# An antibody Fv against the lectin domain of rat CLEC9A

The binder covers a patch of loops and an adjoining helix on the C-type lectin domain of rat C-type lectin domain family 9 member A (CLEC9A). The loops present tryptophans among polar residues, the helix presents lysines and a glutamate, and a nearby strand adds a phenylalanine. All structures and binding effects here are computed predictions, and experiments might show otherwise.

Target sequence: NGKSCYYAFDRWETWNNSKKSCLKEGDSLLQIDSKEEMEFINLSIWKLKGGYEYWVGVFQDGPSGSWFWEDGSSPLSDLLPTDRQLSASQICGYLKDHTLISDNCSNWKYFICE

Starting Fv: VH: QVQLVQSGAEVKKPGSSVKVSCKASGGTGTPALISWVRQAPGQGLEWMGSILTNNGKTNYAQKFQGRVTITADESTSTAYMELSSLRSEDTAVYYCARTDEDNNQHWGQGTLVTVSS VL: DIQMTQSPSSVSASVGDRVTITCRASQGVGSFLNWYQQKPGKAPKLLIYAADDLQSGVPSRFSGSGSGTDFTLTISSLQPEDFATYYCQQYYKAPTFGQGTKVEIK

Folding the sequences together gives this model.
């Protein structure tokens, strides 16, 4: 995208540590505000390596709560994370193969900053 | 209070393999990163590879790709590093290290592997 | 691999001295840099992660700074227990360590 720089980190971190790492670089975890942005990000990741799981800046407000980006905005309905964790106390979203998926925030994944 | 205990020192012949164990105790039920680092006598530290305990995924240093295998058994809280086709330059102390979700890091006591003919 | 070069190779210092160790990466590593302390016959101990974050239980006389390619570990007032070898280690890509800096009693 001509207005944002995106950095994919192929280093495993929890969601919270990914957020801290992005902040340390002067960035934040990736926020996807449109389908066009989703398509751009996935095209860029495809060139690097498909199939990897990348934390992004979306989280659930409590168990069974609404999804929010870190800036407090709501994801578009077409971009809501699709899989739910039934028993986890903290749920965050990650990107894999064109979709946002829910998982326990304590799991280790790669991550994307913007 | 996490403690990592590694298997004992070993003497090996060139061309053989060694498998070092690293058992964690004391509050280790959470996902963690287990790394293996070695140190040749009088030399610095060298990362060999790592494994994620929650899914078994591994990363290896290019230098060791094809010779090192890192595994973990969650039921026993034990990680293993196997290095094959040993040479004299593989003589080193081998350490395991565990990094938890809060960035707390614990190291095993080290395992001396001596490769001599 | 990213090469990490430490300076100096050794430091001879007295208790109470300020000690500064530098570390240079062959390419930018952001803030993904650790500092370790190692005493003879012991495993390394993590002191600083993420370039400047002090690990729990590490005395405040230790501090880290830098980003990109140039990093510094500072011991503000050297204590008898600080005589050790110090290593930097990047973890931006496959982890690599500097060659170490030995801090010795003068």
């Amino acid at each position: 995208n001509g207005k944002s720089c995106y950095y994919a980190f192929d280093r495993w971190e929890t969601w919270n540590n990914s957020k801290k790492s992005c902040l340390k670089e002067g960035d934040s975890l990736l926020q996807i505000d449109s389908k066009e942005e989703m398509e751009f990000i996935n095209l860029s990741i495809w060139k690097l390596k498909g199939g990897y799981e990348y934390w992004v800046g979306v989280f659930q407000d409590g168990p069974s709560g609404s999804w929010f980006w870190e800036d407090g905005s709501s994801p578009l309905s077409d971009l809501l994370p699709t899989d739910r964790q039934l028993s986890a106390s903290q749920i965050c979203g990650y990107l894999k193969d064109h979709t946002l998926i829910s998982d326990n925030c304590s799991n280790w994944k790669y991550f994307i900053c913007e | 209070q996490v403690q990592l205990v590694q298997s004992g020192a070993e003497v090996k012949k060139p061309g053989s393999s060694v498998k070092v164990s690293c058992k964690a105790s004391g509050g280790t039920g959470t996902p963690a990163l287990i790394s293996w680092v070695r140190q040749a006598p009088g030399q610095g530290l060298e990362w060999m590879g790592s494994i994620l305990t929650n899914n078994g995924k591994t990363n290896y240093a290019q230098k060791f790709q094809g010779r090192v295998t890192i595994t973990a058994d969650e039921s026993t809280s034990t990680a293993y590093m196997e290095l094959s086709s040993l040479r004299s330059e593989d003589t080193a102390v081998y350490y395991c290290a565990r990094t938890d979700e809060d960035n707390n890091q614990h190291w095993g006591q080290g395992t001396l592997v001596t490769v001599s003919s | 691999d990213i090469q990490m070069t430490q300076s100096p190779s050794s430091v001879s210092a007295s208790v109470g001295d300020r000690v500064t160790i530098t570390c240079r990466a062959s390419q930018g590593v952001g803030s993904f840099l650790n500092w370790y302390q190692q005493k003879p016959g012991k495993a390394p101990k993590l002191l600083i992660y993420a370039a400047d974050d002090l690990q729990s239980g590490v005395p405040s006389r230790f501090s880290g700074s830098g980003s990109g390619t140039d990093f510094t570990l500072t011991i503000s007032s050297l204590q008898p227990e600080d005589f050790a070898t110090y290593y930097c280690q990047q973890y931006y890509k496959a982890p690599t360590f500097g060659q170490g800096t030995k801090v010795e009693i003068k």

Numbering is sequential along each chain, not by an antibody scheme. At the start, the heavy chain lies against target Trp12 and Trp108, while the light chain meets target Phe9, Arg11, Lys20 and Lys24. Each mutant is made from, and compared with, the reference, meaning the best design so far.

## Heavy-chain loops around target Asn107 and Trp108

The first mutant changes heavy-chain proline 31 to alanine, heavy-chain asparagine 103 to threonine and light-chain aspartate 53 to asparagine. Relative to the reference, these mutations are predicted to strongly disfavor complex formation. In the reference, heavy-chain Pro31 grazes target Ser106, Asn107 and Trp108, heavy-chain Asn103 hydrogen-bonds to target Asn17, and light-chain Asp53 forms salt bridges with target Lys20 and Lys24. Removing that negative charge may hurt, but the mutant cannot be placed reliably enough to tell.

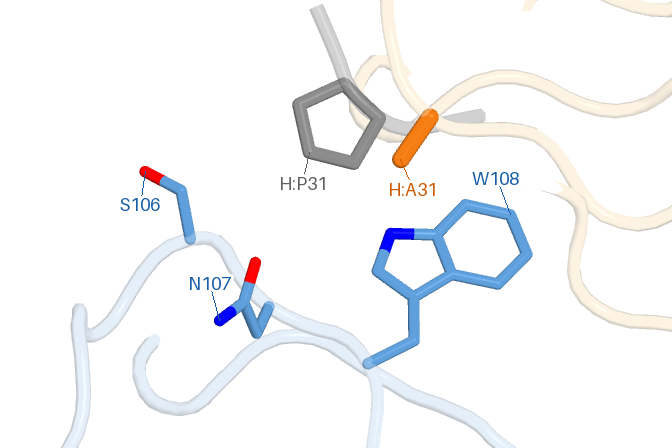
Heavy-chain proline 31 to alanine, with the old side chain gray, the new one orange, and target Ser106, Asn107 and Trp108 blue. Only one of the repeated predictions is pictured each time, with dashes for its possible hydrogen bonds; some don't hold up in repeat predictions, and the text doesn't count them.

The next mutant takes heavy-chain leucine 33 to glycine and heavy-chain asparagine 54 to tyrosine. According to the prediction, it binds far worse than the reference. Heavy-chain Leu33 rests against target Trp12 and Trp108, whereas heavy-chain Asn54 only brushes target Asn107. Glycine has no side chain to cover those rings, a plausible cost, though no dependable bound structure emerges.

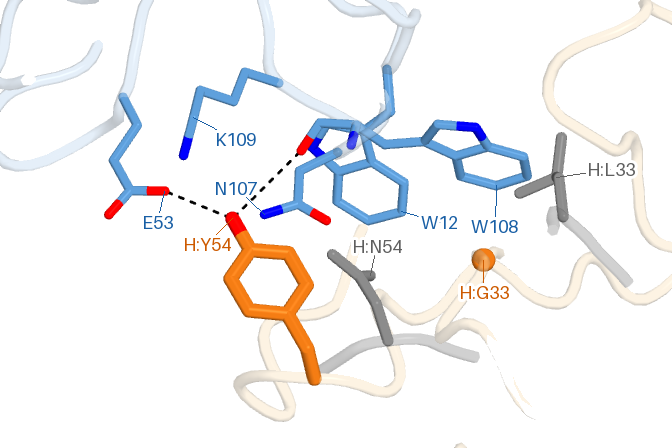
Heavy-chain asparagine 54 to tyrosine and leucine 33 to glycine, near target Trp12, Asn107 and Trp108.

Heavy-chain proline 31 to isoleucine comes with light-chain aspartate 53 to glutamate. This mutant is expected to bind far worse. Its position on the target is uncertain, so its contacts offer no explanation. Glutamate keeps the charge that pairs with target Lys20 and Lys24, leaving its extra length, or the bulk of isoleucine, as possible causes.

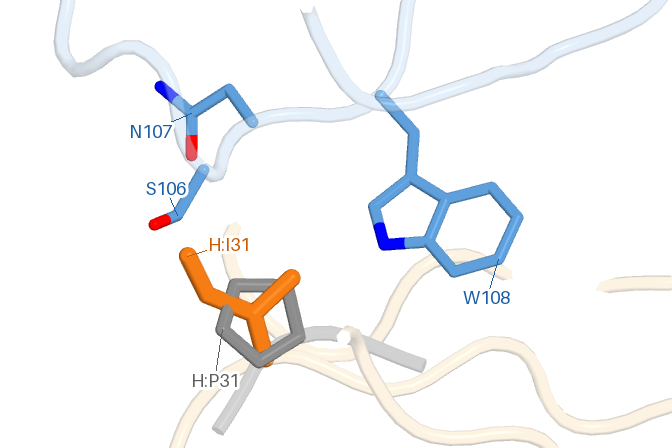
Heavy-chain proline 31 to isoleucine, beside target Ser106, Asn107 and Trp108.

Heavy-chain proline 31 to serine is paired with heavy-chain asparagine 54 to histidine. With these mutations, predicted affinity increases. The serine still only skims the target loop, but the histidine lies against target Asn107 and Trp108, where asparagine hardly reached Asn107. A flat, polar ring may suit this mix of amide and aromatic surface, although neither mutation is tested alone. Both enter the reference.

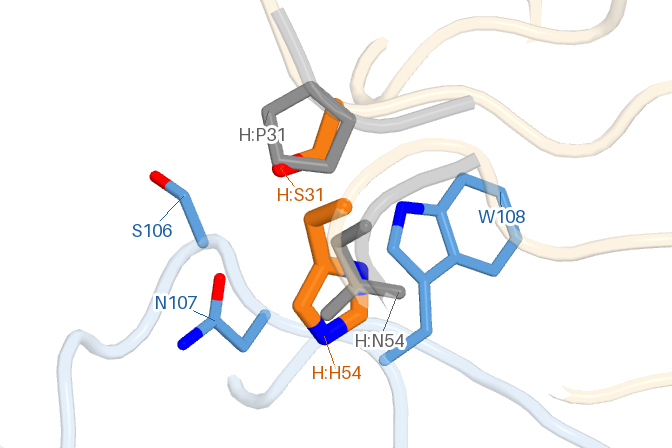
Heavy-chain proline 31 to serine and asparagine 54 to histidine, with target Ser106, Asn107 and Trp108.

## Target Arg11 and the tryptophan pair

The next mutations are heavy-chain asparagine 59 to glutamate and heavy-chain threonine 99 to isoleucine. Once they are made, the Fv is modelled to bind more tightly. Heavy-chain Glu59 keeps the contact with target Trp12 and adds a salt bridge to target Arg11. Heavy-chain Ile99 presses against target Trp108, which threonine only grazed, while light-chain Phe32 leaves target Glu25. Charge pairing, nonpolar packing or both could explain the gain, and both mutations carry forward.

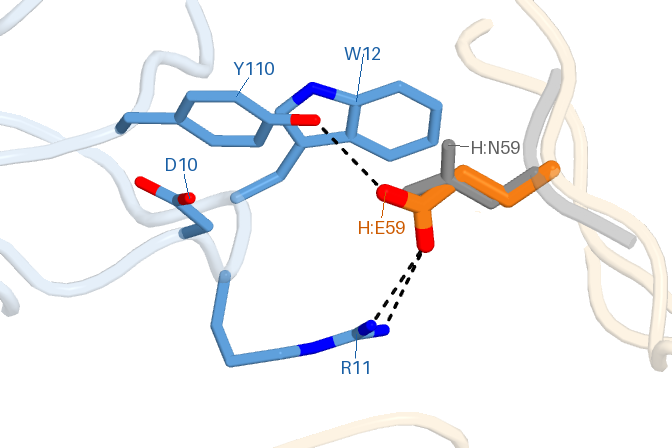
Heavy-chain asparagine 59 to glutamate, with target Asp10, Arg11, Trp12 and Tyr110.

Within the heavy chain, leucine 52 to tyrosine, histidine 54 to aspartate and glutamate 59 to tryptophan come together. Assessed for binding, this mutant is computed to hold the target less strongly than the reference. The Fv sits differently, and these positions leave target Arg11, Trp12, Asn107 and Trp108. The new tyrosine meets target Gly62 and Ala88 through Gln90, the aspartate hydrogen-bonds to target Ser89, and the tryptophan to target Asp61. The larger rings may not fit the original arrangement.

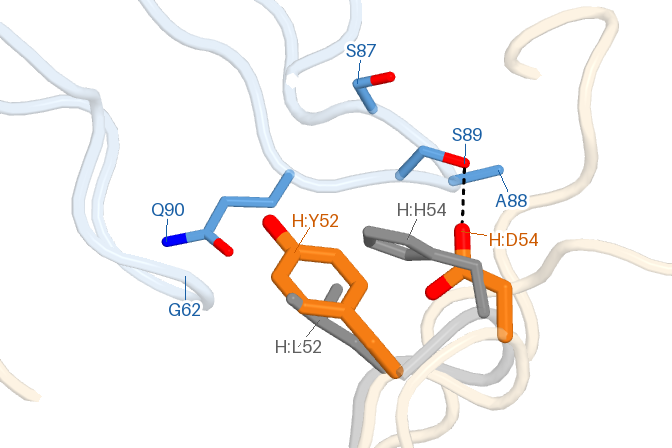
Heavy-chain leucine 52 to tyrosine and histidine 54 to aspartate near target Gly62, Ser89 and Gln90, with the old binder laid onto the new pose.

Heavy-chain isoleucine 99 to threonine, a reversion, joins light-chain phenylalanine 32 to alanine and light-chain alanine 94 to glycine. Relative to the reference, the set appears in the model to favor complex formation. Heavy-chain Thr99 now packs against target Trp108, as isoleucine did. Light-chain Ala32 gives up the ring's contacts with target Phe9, Ser21 and Phe111 and merely brushes target Arg11, while light-chain position 94 has no lasting contact either way.

Elsewhere, light-chain Asp53 regains its salt bridge to target Lys20, heavy-chain Glu101 trades hydrogen bonds for packing against target Ser106, and light-chain Tyr91 loses its backbone hydrogen bond to target Arg11. These mixed changes do not clearly explain the gain. All three mutations pass into the reference.

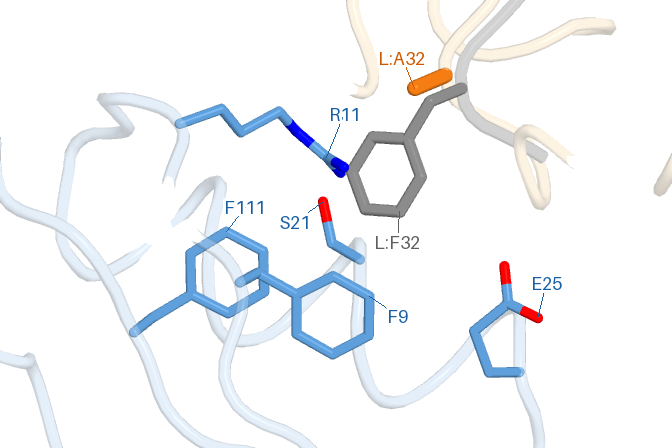
Light-chain phenylalanine 32 to alanine, with target Phe9, Arg11, Ser21, Glu25 and Phe111.

Heavy-chain leucine 52 to serine accompanies heavy-chain threonine 99 to serine. The prediction has this mutant binding far worse than the reference. Heavy-chain Ser52 still meets target Trp12 and Trp108, but heavy-chain Ser99 scarcely reaches the latter. Heavy-chain Ser31 loses a hydrogen bond to target Asn107, and light-chain Asp53 its bridge to target Lys20. Both mutations remove nonpolar carbon, probably leaving the target's rings less well covered.

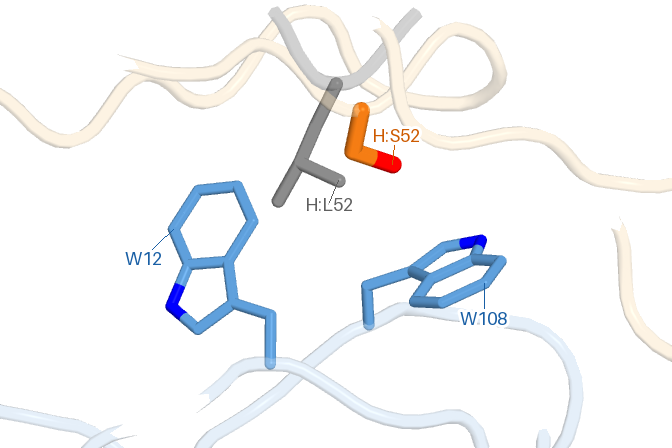
Heavy-chain leucine 52 to serine, beside target Trp12 and Trp108.

## The light chain along target Phe9, Arg11 and Glu25

Heavy-chain threonine 58 to methionine is combined with light-chain alanine 32 to glutamine. This mutant is predicted to bind worse. Methionine, like threonine, only grazes target Trp12. Glutamine packs against target Phe9 and Arg11 and hydrogen-bonds to the arginine, but heavy-chain Ser31 and Asn103 lose their hydrogen bonds to target Asn107 and Asn17. Refilling this light-chain space may come at the heavy chain's expense.

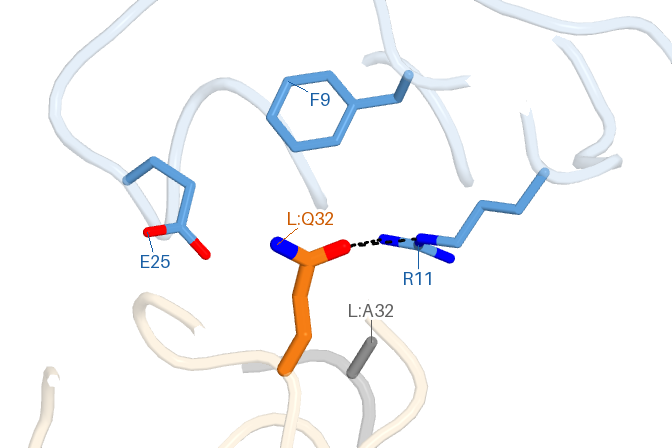
Light-chain alanine 32 to glutamine, with target Phe9, Arg11 and Glu25.

With heavy-chain asparagine 104 to glycine and light-chain glycine 30 to tyrosine, affinity is expected to stay about the same. Heavy-chain position 104 has no stable contact before or after. The tyrosine spreads over target Tyr7, Phe9 and Glu25, where glycine only skimmed Glu25, and light-chain Ser31 gains a hydrogen bond to that glutamate. The added contact brings no evident benefit, and the reference stands.

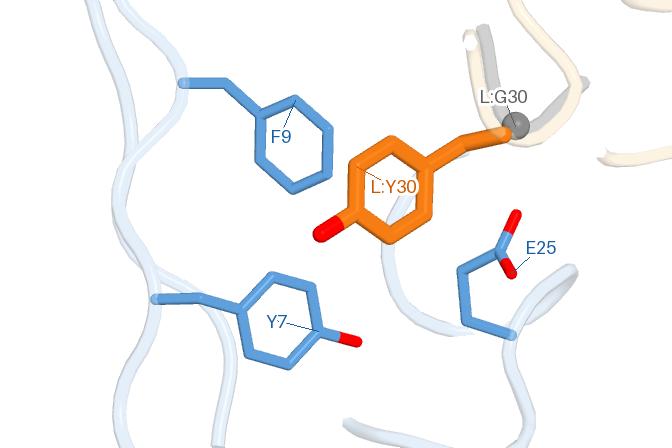
Light-chain glycine 30 to tyrosine, with target Tyr7, Phe9 and Glu25.

Light-chain glycine 30 to tyrosine recurs, now with heavy-chain threonine 58 to serine and heavy-chain glutamine 105 to glutamate. Once these are in place, the modelled Fv binds more loosely. The tyrosine makes the same contacts as in the previous mutant, and the mutated heavy-chain positions still have little or none. However, heavy-chain Ser31 loses its bond to target Asn107, and heavy-chain Thr99 its packing against target Trp108. The heavy-chain mutations may therefore act indirectly.

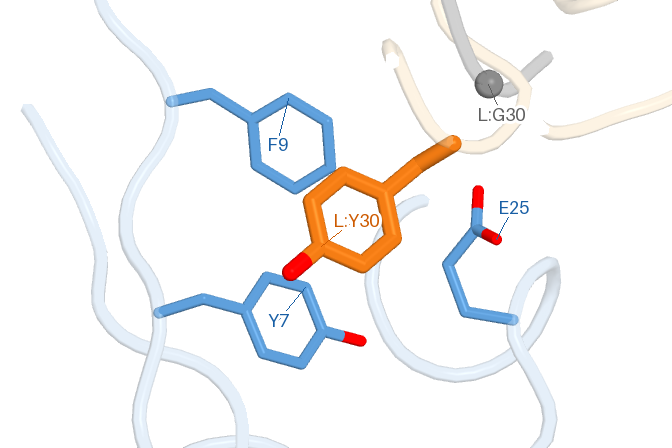
Light-chain glycine 30 to tyrosine in this mutant, beside target Tyr7, Phe9 and Glu25.

Heavy-chain histidine 54 to alanine comes with light-chain tyrosine 91 to serine. When binding is computed, the mutant holds the target about as strongly as the reference. Alanine loses the histidine's contact with target Asn107, while serine hydrogen-bonds to target Arg11, which tyrosine only brushed. Heavy-chain Ser31 and Thr99 also lose contacts as heavy-chain Glu101 gains others. Gains and losses may cancel, and neither mutation is kept.

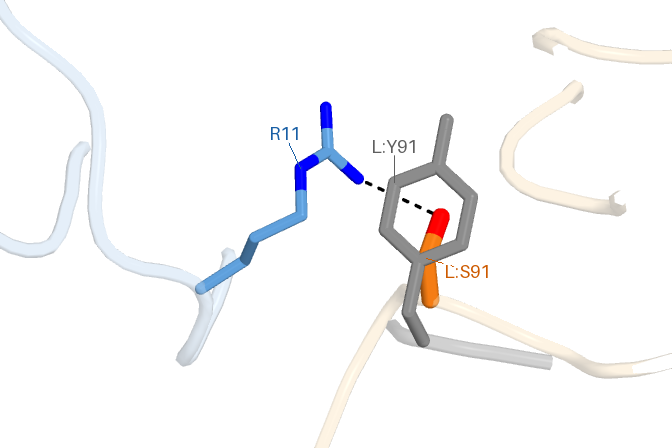
Light-chain tyrosine 91 to serine near target Arg11, with the old binder laid onto the new pose.

## From the helix lysines across to the tryptophans

Heavy-chain lysine 57 to arginine joins light-chain serine 31 to glutamine and light-chain aspartate 53 to tyrosine. Compared with the reference, the set is predicted to disfavor complex formation. Arginine lies against target Trp12 as lysine did. Both new light-chain residues touch target Lys24, but position 31 loses its backbone hydrogen bond to target Glu25, and position 53 its salt bridges to target Lys20 and Lys24. Neutral packing seems a poor substitute for these polar interactions.

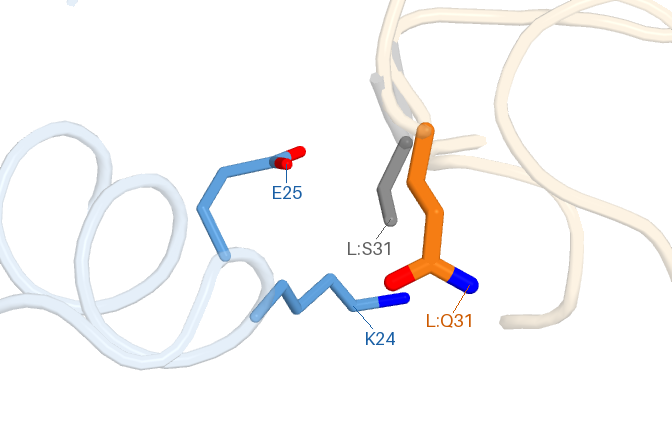
Light-chain serine 31 to glutamine, with target Lys24 and Glu25.

Another mutant carries heavy-chain threonine 99 to proline, light-chain aspartate 52 to glutamate and light-chain tyrosine 92 to isoleucine. By the prediction, it binds far worse than the reference. The new residues keep their respective contacts with target Trp108, Lys24 and Phe9, although heavy-chain His54 slips off target Asn107. The contacts do not account for so large a drop. Proline could be distorting its loop.

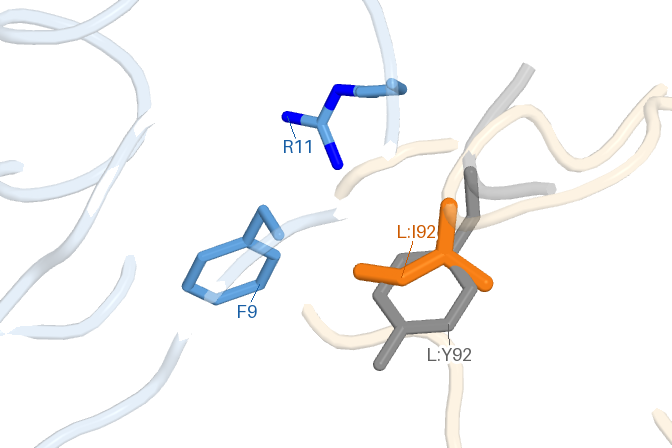
Light-chain tyrosine 92 to isoleucine, with target Phe9 and Arg11.

Heavy-chain leucine 52 to glutamate is paired with light-chain glycine 30 to aspartate. This mutant is expected to bind far worse. The glutamate still touches target Trp108 and hydrogen-bonds to its backbone, but leaves target Trp12. The aspartate brings a negative charge close to target Glu25. Lost nonpolar cover and charge repulsion plausibly outweigh a new salt bridge from heavy-chain Lys57 to target Glu53, especially as that lysine also nears the like charge of target Lys109.

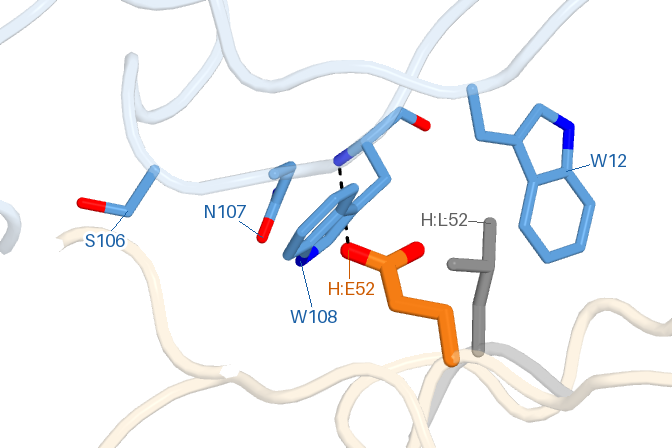
Heavy-chain leucine 52 to glutamate, with target Trp12, Ser106, Asn107 and Trp108.

With heavy-chain leucine 52 to proline and heavy-chain glutamate 59 to asparagine, computed affinity decreases. Proline still meets target Trp12 and Trp108. Asparagine stays against target Trp12 but lacks the hydrogen bond to target Tyr110 that glutamate makes in the reference. That loss, or proline's constrained backbone, may be responsible, despite new contacts from heavy-chain Lys57 and Thr58 to target Tyr52.

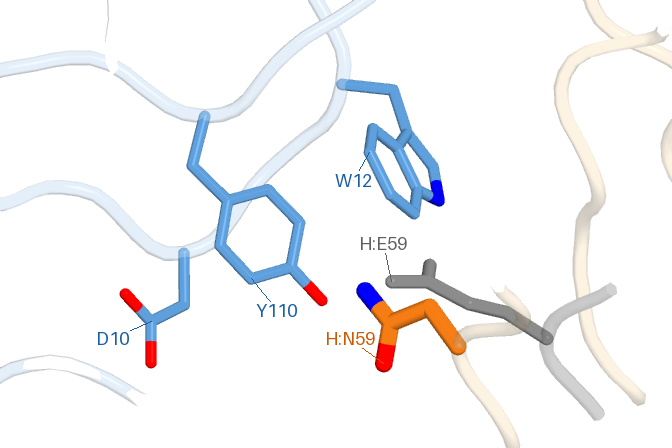
Heavy-chain glutamate 59 to asparagine, with target Asp10, Trp12 and Tyr110.

## The whole interface

The best design overall: VH: QVQLVQSGAEVKKPGSSVKVSCKASGGTGTSALISWVRQAPGQGLEWMGSILTHNGKTEYAQKFQGRVTITADESTSTAYMELSSLRSEDTAVYYCARTDEDNNQHWGQGTLVTVSS VL: DIQMTQSPSSVSASVGDRVTITCRASQGVGSALNWYQQKPGKAPKLLIYAADDLQSGVPSRFSGSGSGTDFTLTISSLQPEDFATYYCQQYYKGPTFGQGTKVEIK

It carries heavy-chain proline 31 to serine, asparagine 54 to histidine and asparagine 59 to glutamate, plus light-chain phenylalanine 32 to alanine and alanine 94 to glycine. It is predicted to bind far better than the start, with moderate confidence in the modelled interface.

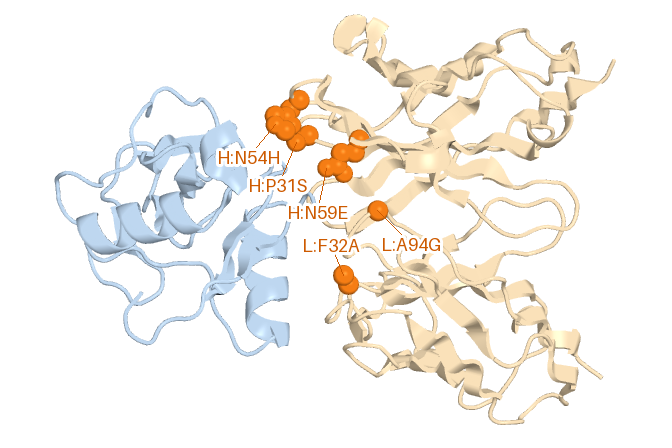
The final complex, with the target pale blue, the binder pale orange and side chains that differ from the start as orange spheres.

Because mutations always come in groups here, preferences at single positions are inferences. The predictions favor medium-sized nonpolar cover for target Trp12 and Trp108, supplied by heavy-chain Leu33 and Leu52, with threonine or isoleucine at heavy-chain position 99. Around this core they favor polar partners: heavy-chain Ser31 and His54 at target Asn107, heavy-chain Glu59 near target Arg11 and Tyr110, and heavy-chain Asn103 at target Asn17. On the helix, they favor light-chain Asp52 and Asp53 facing the target lysines, and light-chain Ser31 with its backbone bond to target Glu25. A small residue suffices at light-chain position 32, and extra contact near target Phe9 shows no clear benefit.

The predictions disfavor designs that replace either core leucine, alter the light-chain aspartates even to glutamate, put serine or proline at heavy-chain position 99, or place an acid beside target Glu25.